# A small binder on a bacterial glycosyltransferase: substitutions along a strand edge and a helix

The most distinctive feature of this site is a histidine on a surface helix of the target, a ring that can offer both a flat face for packing and a polar group for hydrogen bonding. The target is a glycosyltransferase from Alphaproteobacteria, and the sequence used here may be only one domain of it. Glycosyltransferases attach sugars to acceptor molecules.

The target sequence is: MNRRPEGFEKPRIVPPAKQVPDLSFVIPAFNEAGNIARTVAQVEAHARRLVPSFEIIIVDDGSLDGTFEESRELCARYPLRVLRLSRNFGKEHAIMAGLERTVGSAVVILDADLQEPLFHLET

The starting binder, a 64-residue minibinder, is: MKDRKIIVRFGGPDAIIKFKIKDKEYIFKVENGKMIFKDPNGKESEIKSLDDLLKYVIYILKNQ

That histidine is target His46. In the starting model, three residues on the binder's helix 1 meet it: Leu50, Asp51 and Leu54. Asp51 also forms a salt bridge with target Arg49, while Leu54 reaches target Phe25, Leu50 and Val108. Farther along the helix, Ile58 and Leu61 continue the greasy contact.

The second half of the interface is a strand and the loop leading into it. Binder residues Ile6, Val8 and Phe10 pair backbone to backbone with target Val107 and Ile109. At one end, Lys5 hydrogen-bonds to Thr102 in a target loop; toward the other, Arg9 forms a salt bridge with target Glu92, although target Lys91, of like charge, is close by.

All structures and outcomes below are computed predictions; nothing here was measured in a laboratory.

## Step 1: M35L

The substitution M35L, on the binder's strand 4, reduced predicted binding, and the starting design remained the best design so far. Neither Met35 nor Leu35 had a steady contact with the target. The one recorded change was elsewhere: Leu54 lost its packing on target Val108. Leucine is similar in size and greasiness to methionine, so a subtle change in the binder's own packing is possible, but the contacts do not establish it.

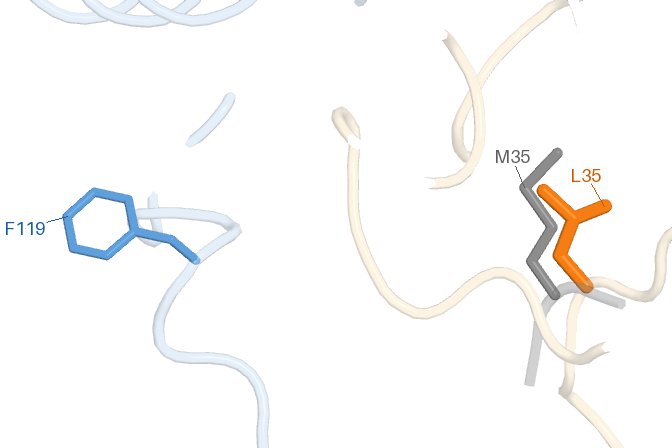
Close-up of M35L, with the old side chain in gray, the new one in orange and target residue Phe119 in blue. Only one of the repeated predictions is pictured each time, with dashes for its possible hydrogen bonds; the description keeps to bonds found in a majority of the models.

## Step 2: M35I

At the same position, M35I was also inferior by the score, and the starting design was kept. Here the pose shifted. Ile35 gained packing on target Leu118, and Arg9 gained packing on Ile95, but Phe10 lost its backbone pairing with target Ile109 and Ile7 lost its packing on Val107. Ile6 picked up a backbone hydrogen bond with Ser105. The new greasy contact probably did not make up for the disturbed strand pairing.

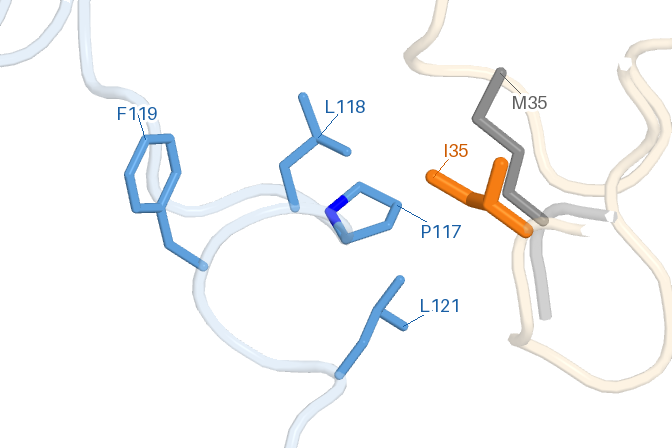
Close-up of M35I, with target residues Pro117, Leu118, Phe119 and Leu121.

## Step 3: F10L and L54F

Two substitutions came together, F10L on strand 1 and L54F on helix 1, and computed binding went down; the starting design still stood. Phe10 had packed on target Leu110, Pro117 and Phe119. Leu10 kept the backbone bond to Ile109 but touched only Leu110 and Leu118. On the helix, Phe54 kept Phe25, His46 and Leu50, gained Ala47 and lost Val108. Leu50 and Leu61 also each lost a contact, with Val43 and Ala106. Moving the aromatic bulk from strand to helix seems not to have suited the site, though the pair cannot be split into separate effects.

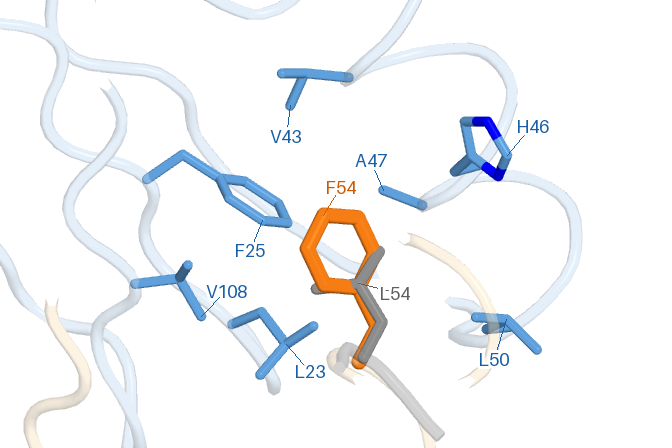
Close-up of L54F, with target residues Leu23, Phe25, Val43, His46, Ala47, Leu50 and Val108.

## Step 4: K5R and S45T

With K5R in the loop before strand 1 and S45T on strand 5, predicted binding improved, and this double variant became the best design so far. Lys5 had hydrogen-bonded to Thr102 and its backbone, and packed on Val107. Arg5 kept both hydrogen bonds and added one to the backbone of Gly104, while giving up the Val107 packing. Arginine keeps the positive charge and has more hydrogen-bonding groups, which may suit this polar loop. Residue 45 had no steady target contact before or after, but since S45T was never tried alone, its share is unknown.

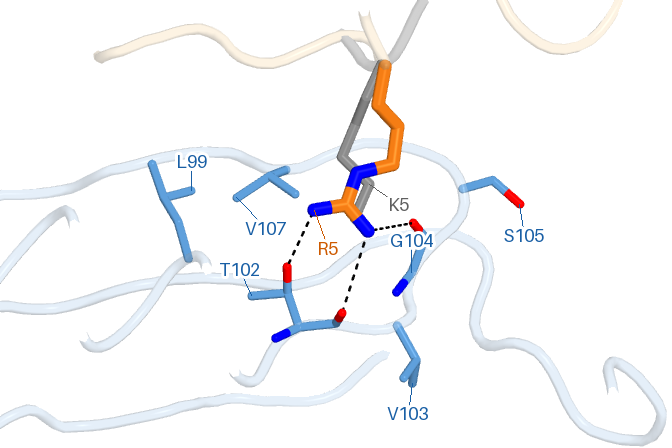
Close-up of K5R, with target residues Leu99, Thr102, Val103, Gly104, Ser105 and Val107.

## Step 5: D51E

D51E, on helix 1, was superior by the score and was carried forward on top of K5R and S45T. Asp51 had hydrogen-bonded to His46, packed on it and paired with Arg49. Glu51 kept the packing and the salt bridge but lost the hydrogen bond, and Phe10 lost its packing on Leu110. The contact list therefore shows losses alongside a gain in rank. Glutamate's longer side chain may carry the same negative charge to Arg49 more comfortably, but that is only an inference.

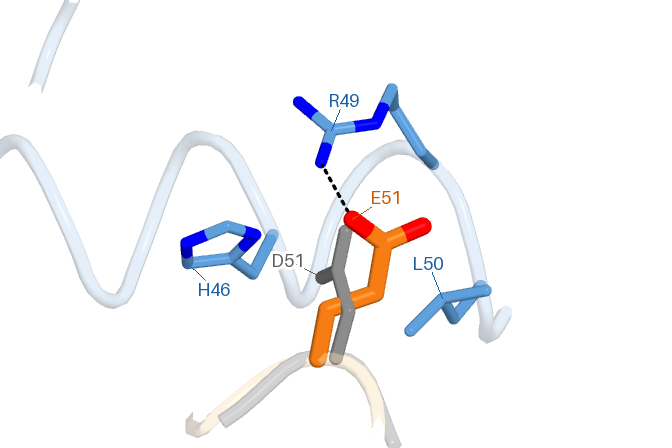
Close-up of D51E, with target residues His46, Arg49 and Leu50.

## Step 6: V8A

Trimming the middle of strand 1 with V8A sharply reduced predicted binding, so the D51E design was retained. The backbone hydrogen bonds to Val107 and Ile109 were the same with Ala8 as with Val8, so the recorded contacts do not explain the fall. What did change is the side chain: alanine is smaller and generally less favorable in a strand than valine, which may have weakened the strand itself.

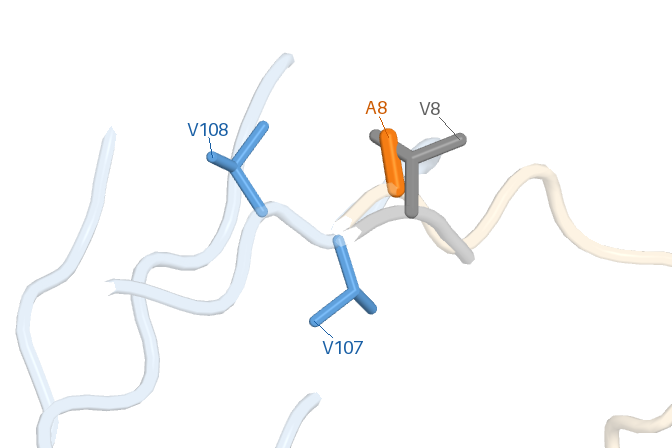
Close-up of V8A, with target residues Val107 and Val108.

## Step 7: I6V and G12K

I6V and G12K, both in loops, were made together, and computed binding went down by a large margin; the best design so far did not change. Val6 kept everything Ile6 had done, packing on Ala106 and pairing with the backbone of Val107. Gly12 had made no steady contact, whereas Lys12 came close to target Lys91. Two positive charges near each other would be expected to repel. Leu50 also lost Val43, and Glu51 lost its packing on His46. The pair alone cannot apportion the loss.

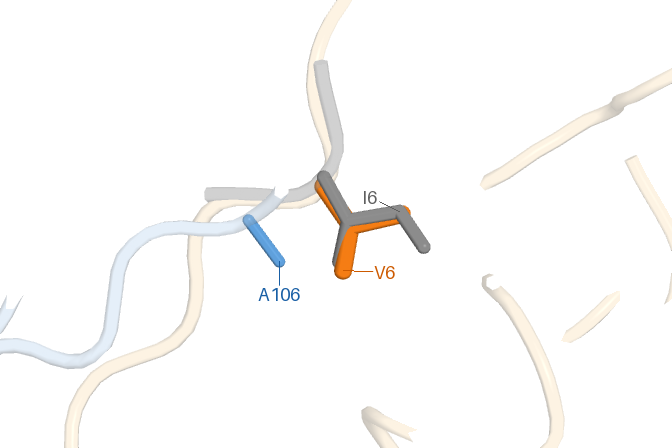
Close-up of I6V, with target residue Ala106.

## Step 8: G12K

On its own, G12K was far inferior by the score, and it was not kept. Lys12 now made only marginal contact with target Leu121. Val8, Phe10 and Leu50 gained greasy contacts with Val108 and Leu110, yet Arg5 lost its bond to the Gly104 backbone and Glu51 its packing on His46. A charged chain beside a leucine gains little, which may be part of the reason. This substitution is enough by itself for a large predicted drop, so I6V need not be blamed for the previous one.

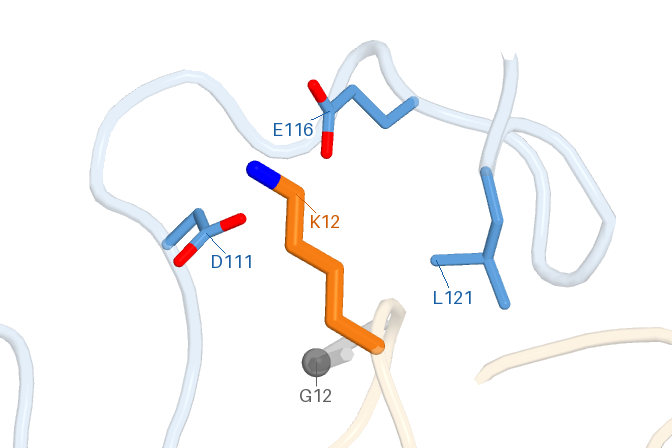
Close-up of G12K, with target residues Asp111, Glu116 and Leu121.

## Step 9: I6K and E51D

The pairing of I6K with E51D, which undoes the earlier change at position 51, left predicted binding greatly reduced, and the best design so far held. Lys6 kept the backbone bond to Val107 but lost the packing on Ala106. Asp51 regained its hydrogen bond to His46 and kept the Arg49 salt bridge. The pose shifted, with Arg5 exchanging the Gly104 backbone for that of Leu99, and Leu54 losing Val108. Putting a charge where a greasy side chain had met an alanine is a likely cost, but the two substitutions were not separated here.

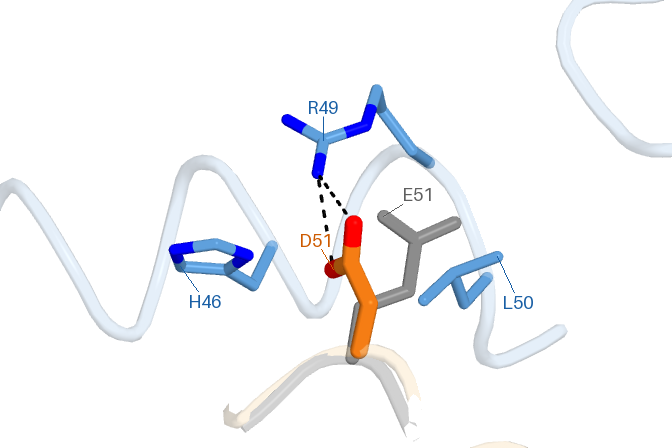
Close-up of E51D, with the old binder laid onto the new pose and target residues His46, Arg49 and Leu50.

## Step 10: I6V and D52E

I6V returned, this time with D52E on helix 1, and predicted binding was essentially unchanged; the best design so far was not replaced. Val6 kept its backbone bond to Val107 but no longer packed on Ala106, and Leu50 lost Val43. Residue 52 had no steady target contact in either form. Both substitutions are conservative, one trimming a greasy side chain slightly and the other preserving a negative charge, which fits the level result.

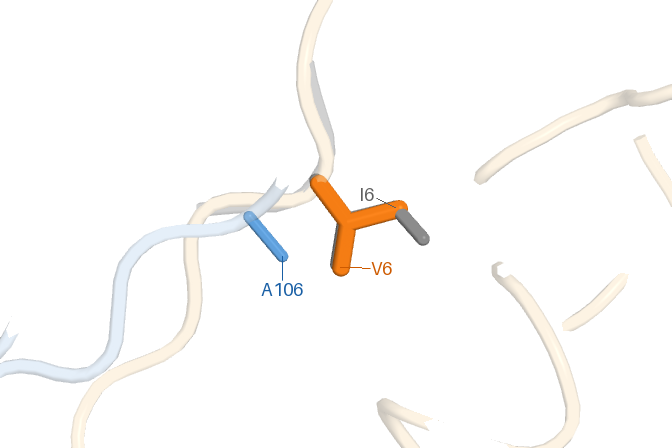
Close-up of I6V, with target residue Ala106.

## Step 11: V8A and P13A

V8A was tried again, now alongside P13A in the following loop, and the result was far inferior by the score, so nothing was carried forward. Ala8 again kept both backbone bonds, and residue 13 made no steady target contact in either form. Phe10 and Leu50 even gained packing on Leu110. Because V8A alone had already brought a large drop, it may account for this one too; the contribution of P13A cannot be read.

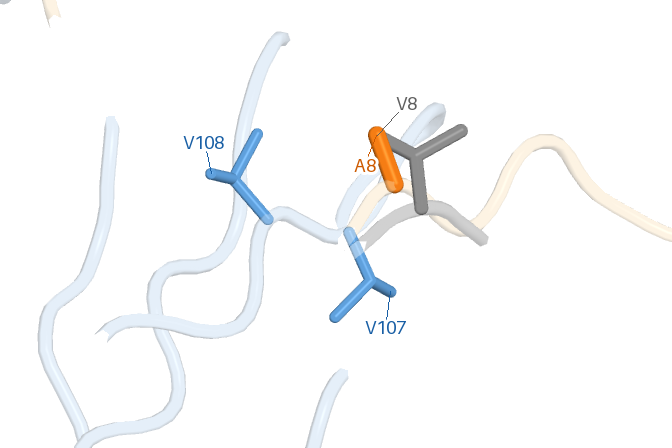
Close-up of V8A, with target residues Val107 and Val108.

## Step 12: R5Q and L50N

R5Q in the loop and L50N on helix 1 together caused a large fall in computed binding, and the best design so far stayed in place. Arg5 had been bonding to Thr102 and the backbones of Thr102 and Gly104, while Leu50 packed on Val43 and His46 and its backbone bonded to Glu116. For the double variant, the model could not place the binder reliably, so new contacts cannot be described. Losing a positive charge and a greasy side chain at once plausibly hurt, in unknown proportions.

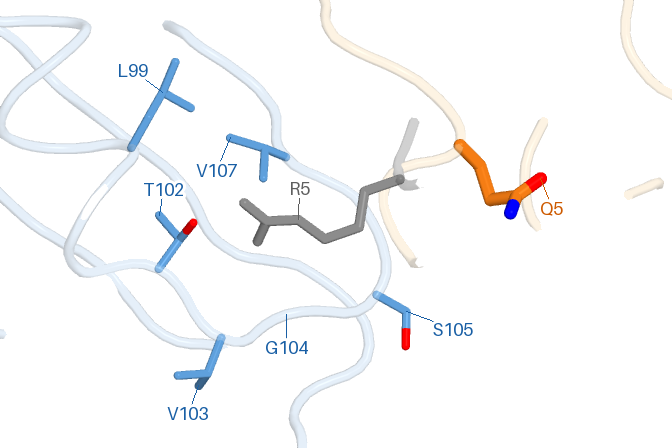
Close-up of R5Q, with target residues Leu99, Thr102, Val103, Gly104, Ser105 and Val107.

## Step 13: R9M and E51Q

With R9M on strand 1 and E51Q on helix 1, predicted binding was much reduced, and the design was set aside. Arg9 had paired with Glu92 and packed on Ile109; Met9 packed on Ile95 and Ile109 without the salt bridge. Gln51 kept only marginal contact with His46, Arg49 and Leu50, and its salt bridge to Arg49 was gone. The pose shifted as well. Removing both charged partners is a reasonable explanation, though it does not say which mattered more.

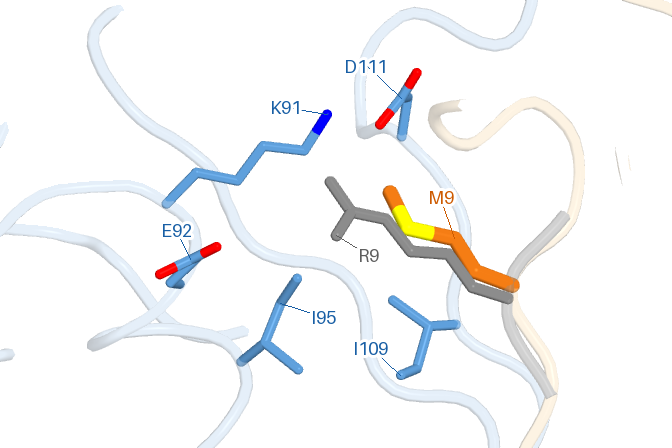
Close-up of R9M, with target residues Lys91, Glu92, Ile95, Ile109 and Asp111.

## Step 14: I6V

I6V alone left predicted binding about level, and the best design so far was kept. Val6 preserved both the packing on Ala106 and the backbone pairing with Val107; the only recorded loss was Glu51's packing on His46. Valine is slightly smaller but still greasy, which probably suffices beside a small alanine.

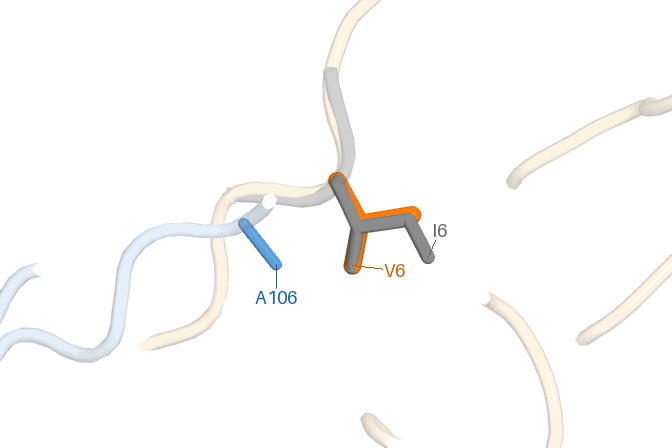
Close-up of I6V, with target residue Ala106.

## Step 15: R9Y and L50F

R9Y and L50F put an aromatic ring on each half of the interface, and computed binding neither rose nor fell appreciably; the best design so far remained. Tyr9 gave up the Glu92 salt bridge but packed on Ile95, Ile109, Leu110 and Asp111, with a hydrogen bond to Asp111. Phe50 kept Val43 and His46 and added Phe25, Val108, Leu110 and Leu114, while the backbone bond to Glu116 disappeared. The broad new packing may have offset the lost polar contacts.

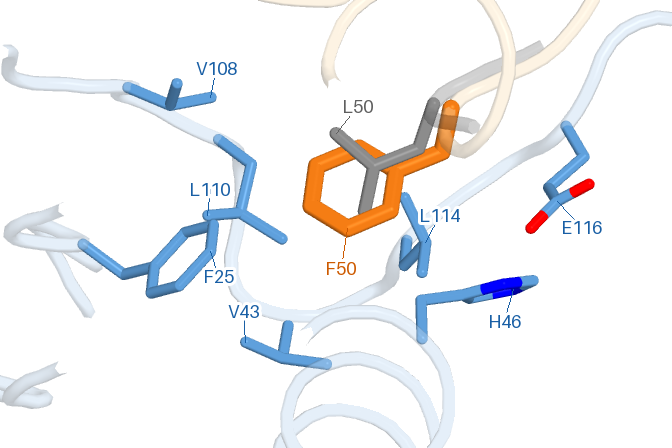
Close-up of L50F, with target residues Phe25, Val43, His46, Val108, Leu110, Leu114 and Glu116.

## Step 16: L53F

L53F, on helix 1, was far inferior by the score and was not adopted. Leu53 had only grazed target Val108, whereas Phe53 packed on it, and Val8 and Phe10 gained contacts too. Against that, Leu54 lost His46. The larger ring may have crowded its surroundings, but the contacts do not account for so large a drop.

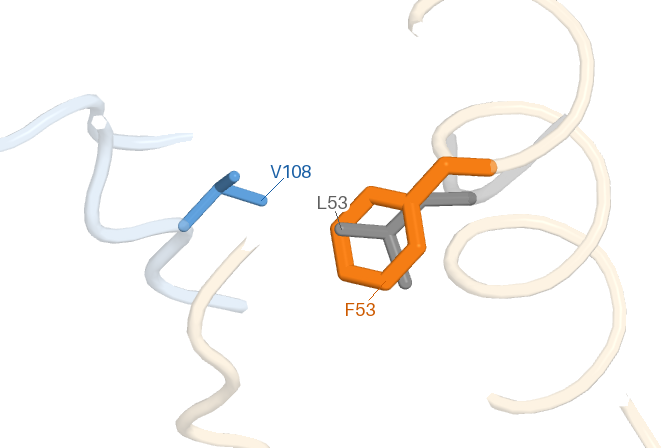
Close-up of L53F, with target residue Val108.

## Step 17: R9V and E51K

R9V and E51K together brought a steep decline in predicted binding, leaving the best design so far as it was. Arg9 had paired with Glu92, and Glu51 with Arg49. The model gave no trustworthy placement for the new binder, so its contacts are unknown. Lys51 would put a positive charge where a negative one had faced Arg49, a likely source of repulsion, but position 9 was changed at the same time.

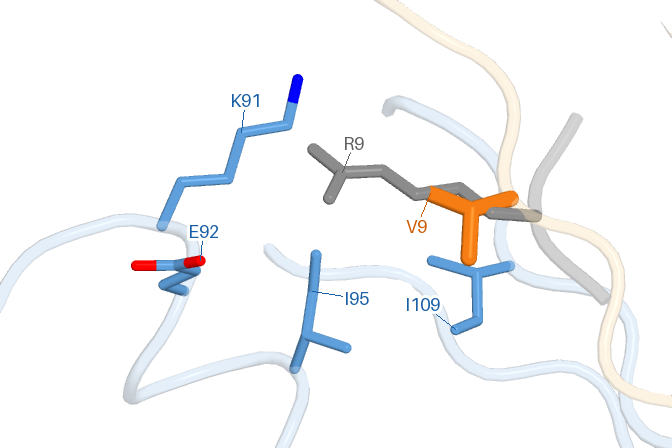
Close-up of R9V, with target residues Lys91, Glu92, Ile95 and Ile109.

## Step 18: L50A

L50A alone greatly reduced predicted binding, and it was not carried forward. Leu50 had packed on Val43 and His46, with a backbone bond to Glu116. Ala50 instead touched Leu114 and Leu118 in a shifted pose, and Leu54 lost its packing on His46. Glu51 gained a hydrogen bond to His46, without rescuing the score. Alanine is probably too small to fill leucine's place.

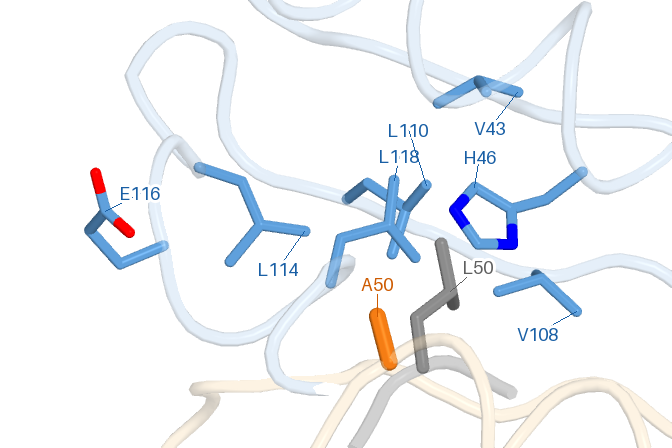
Close-up of L50A, with target residues Val43, His46, Val108, Leu110, Leu114, Glu116 and Leu118.

## The resulting design

The best design overall was the one from step 5, which carries K5R, S45T and D51E. Its computed binding is far superior to that of the starting design, and its interface is predicted with confidence.

The final binder sequence is: MKDRRIIVRFGGPDAIIKFKIKDKEYIFKVENGKMIFKDPNGKETEIKSLEDLLKYVIYILKNQ

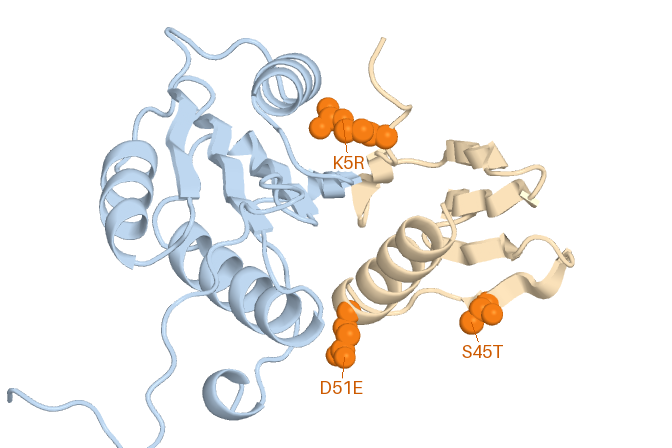
The whole final complex, with the target in pale blue, the binder in pale orange and the side chains that differ from the start as orange spheres.

## What this target wants from a binder

The predictions favor a binder that pairs a strand with target residues 107 to 109 and lays a greasy helix face against His46, Leu50 and Val108. On the strand, position 8 favors valine over alanine, even though the backbone bonds survive the change. Position 6 accepts isoleucine or valine beside Ala106; lysine there appeared only in a paired variant that fell sharply.

At position 5, a positively charged side chain suits the Thr102 to Gly104 loop, with arginine probably better than lysine, although S45T came with it. Position 9 can hold arginine opposite Glu92, or tyrosine when phenylalanine is at position 50. Methionine and valine there were seen only in pairs that scored far lower.

On the helix, position 50 needs a large greasy side chain: leucine works, phenylalanine held level alongside R9Y, and alanine lost heavily by itself. Position 51 favors a negative charge facing Arg49, with glutamate ahead of aspartate; glutamine and lysine fared badly, each with a second substitution. Leucine at position 54 and phenylalanine at position 10 look worth keeping, though they were tested only together.

The predictions also advise against lysine at position 12, phenylalanine at position 53, and leucine or isoleucine in place of Met35. The last is a reminder that a residue without steady target contact can still matter. More contacts did not reliably mean a better prediction, so a new contact is best weighed against what it displaces.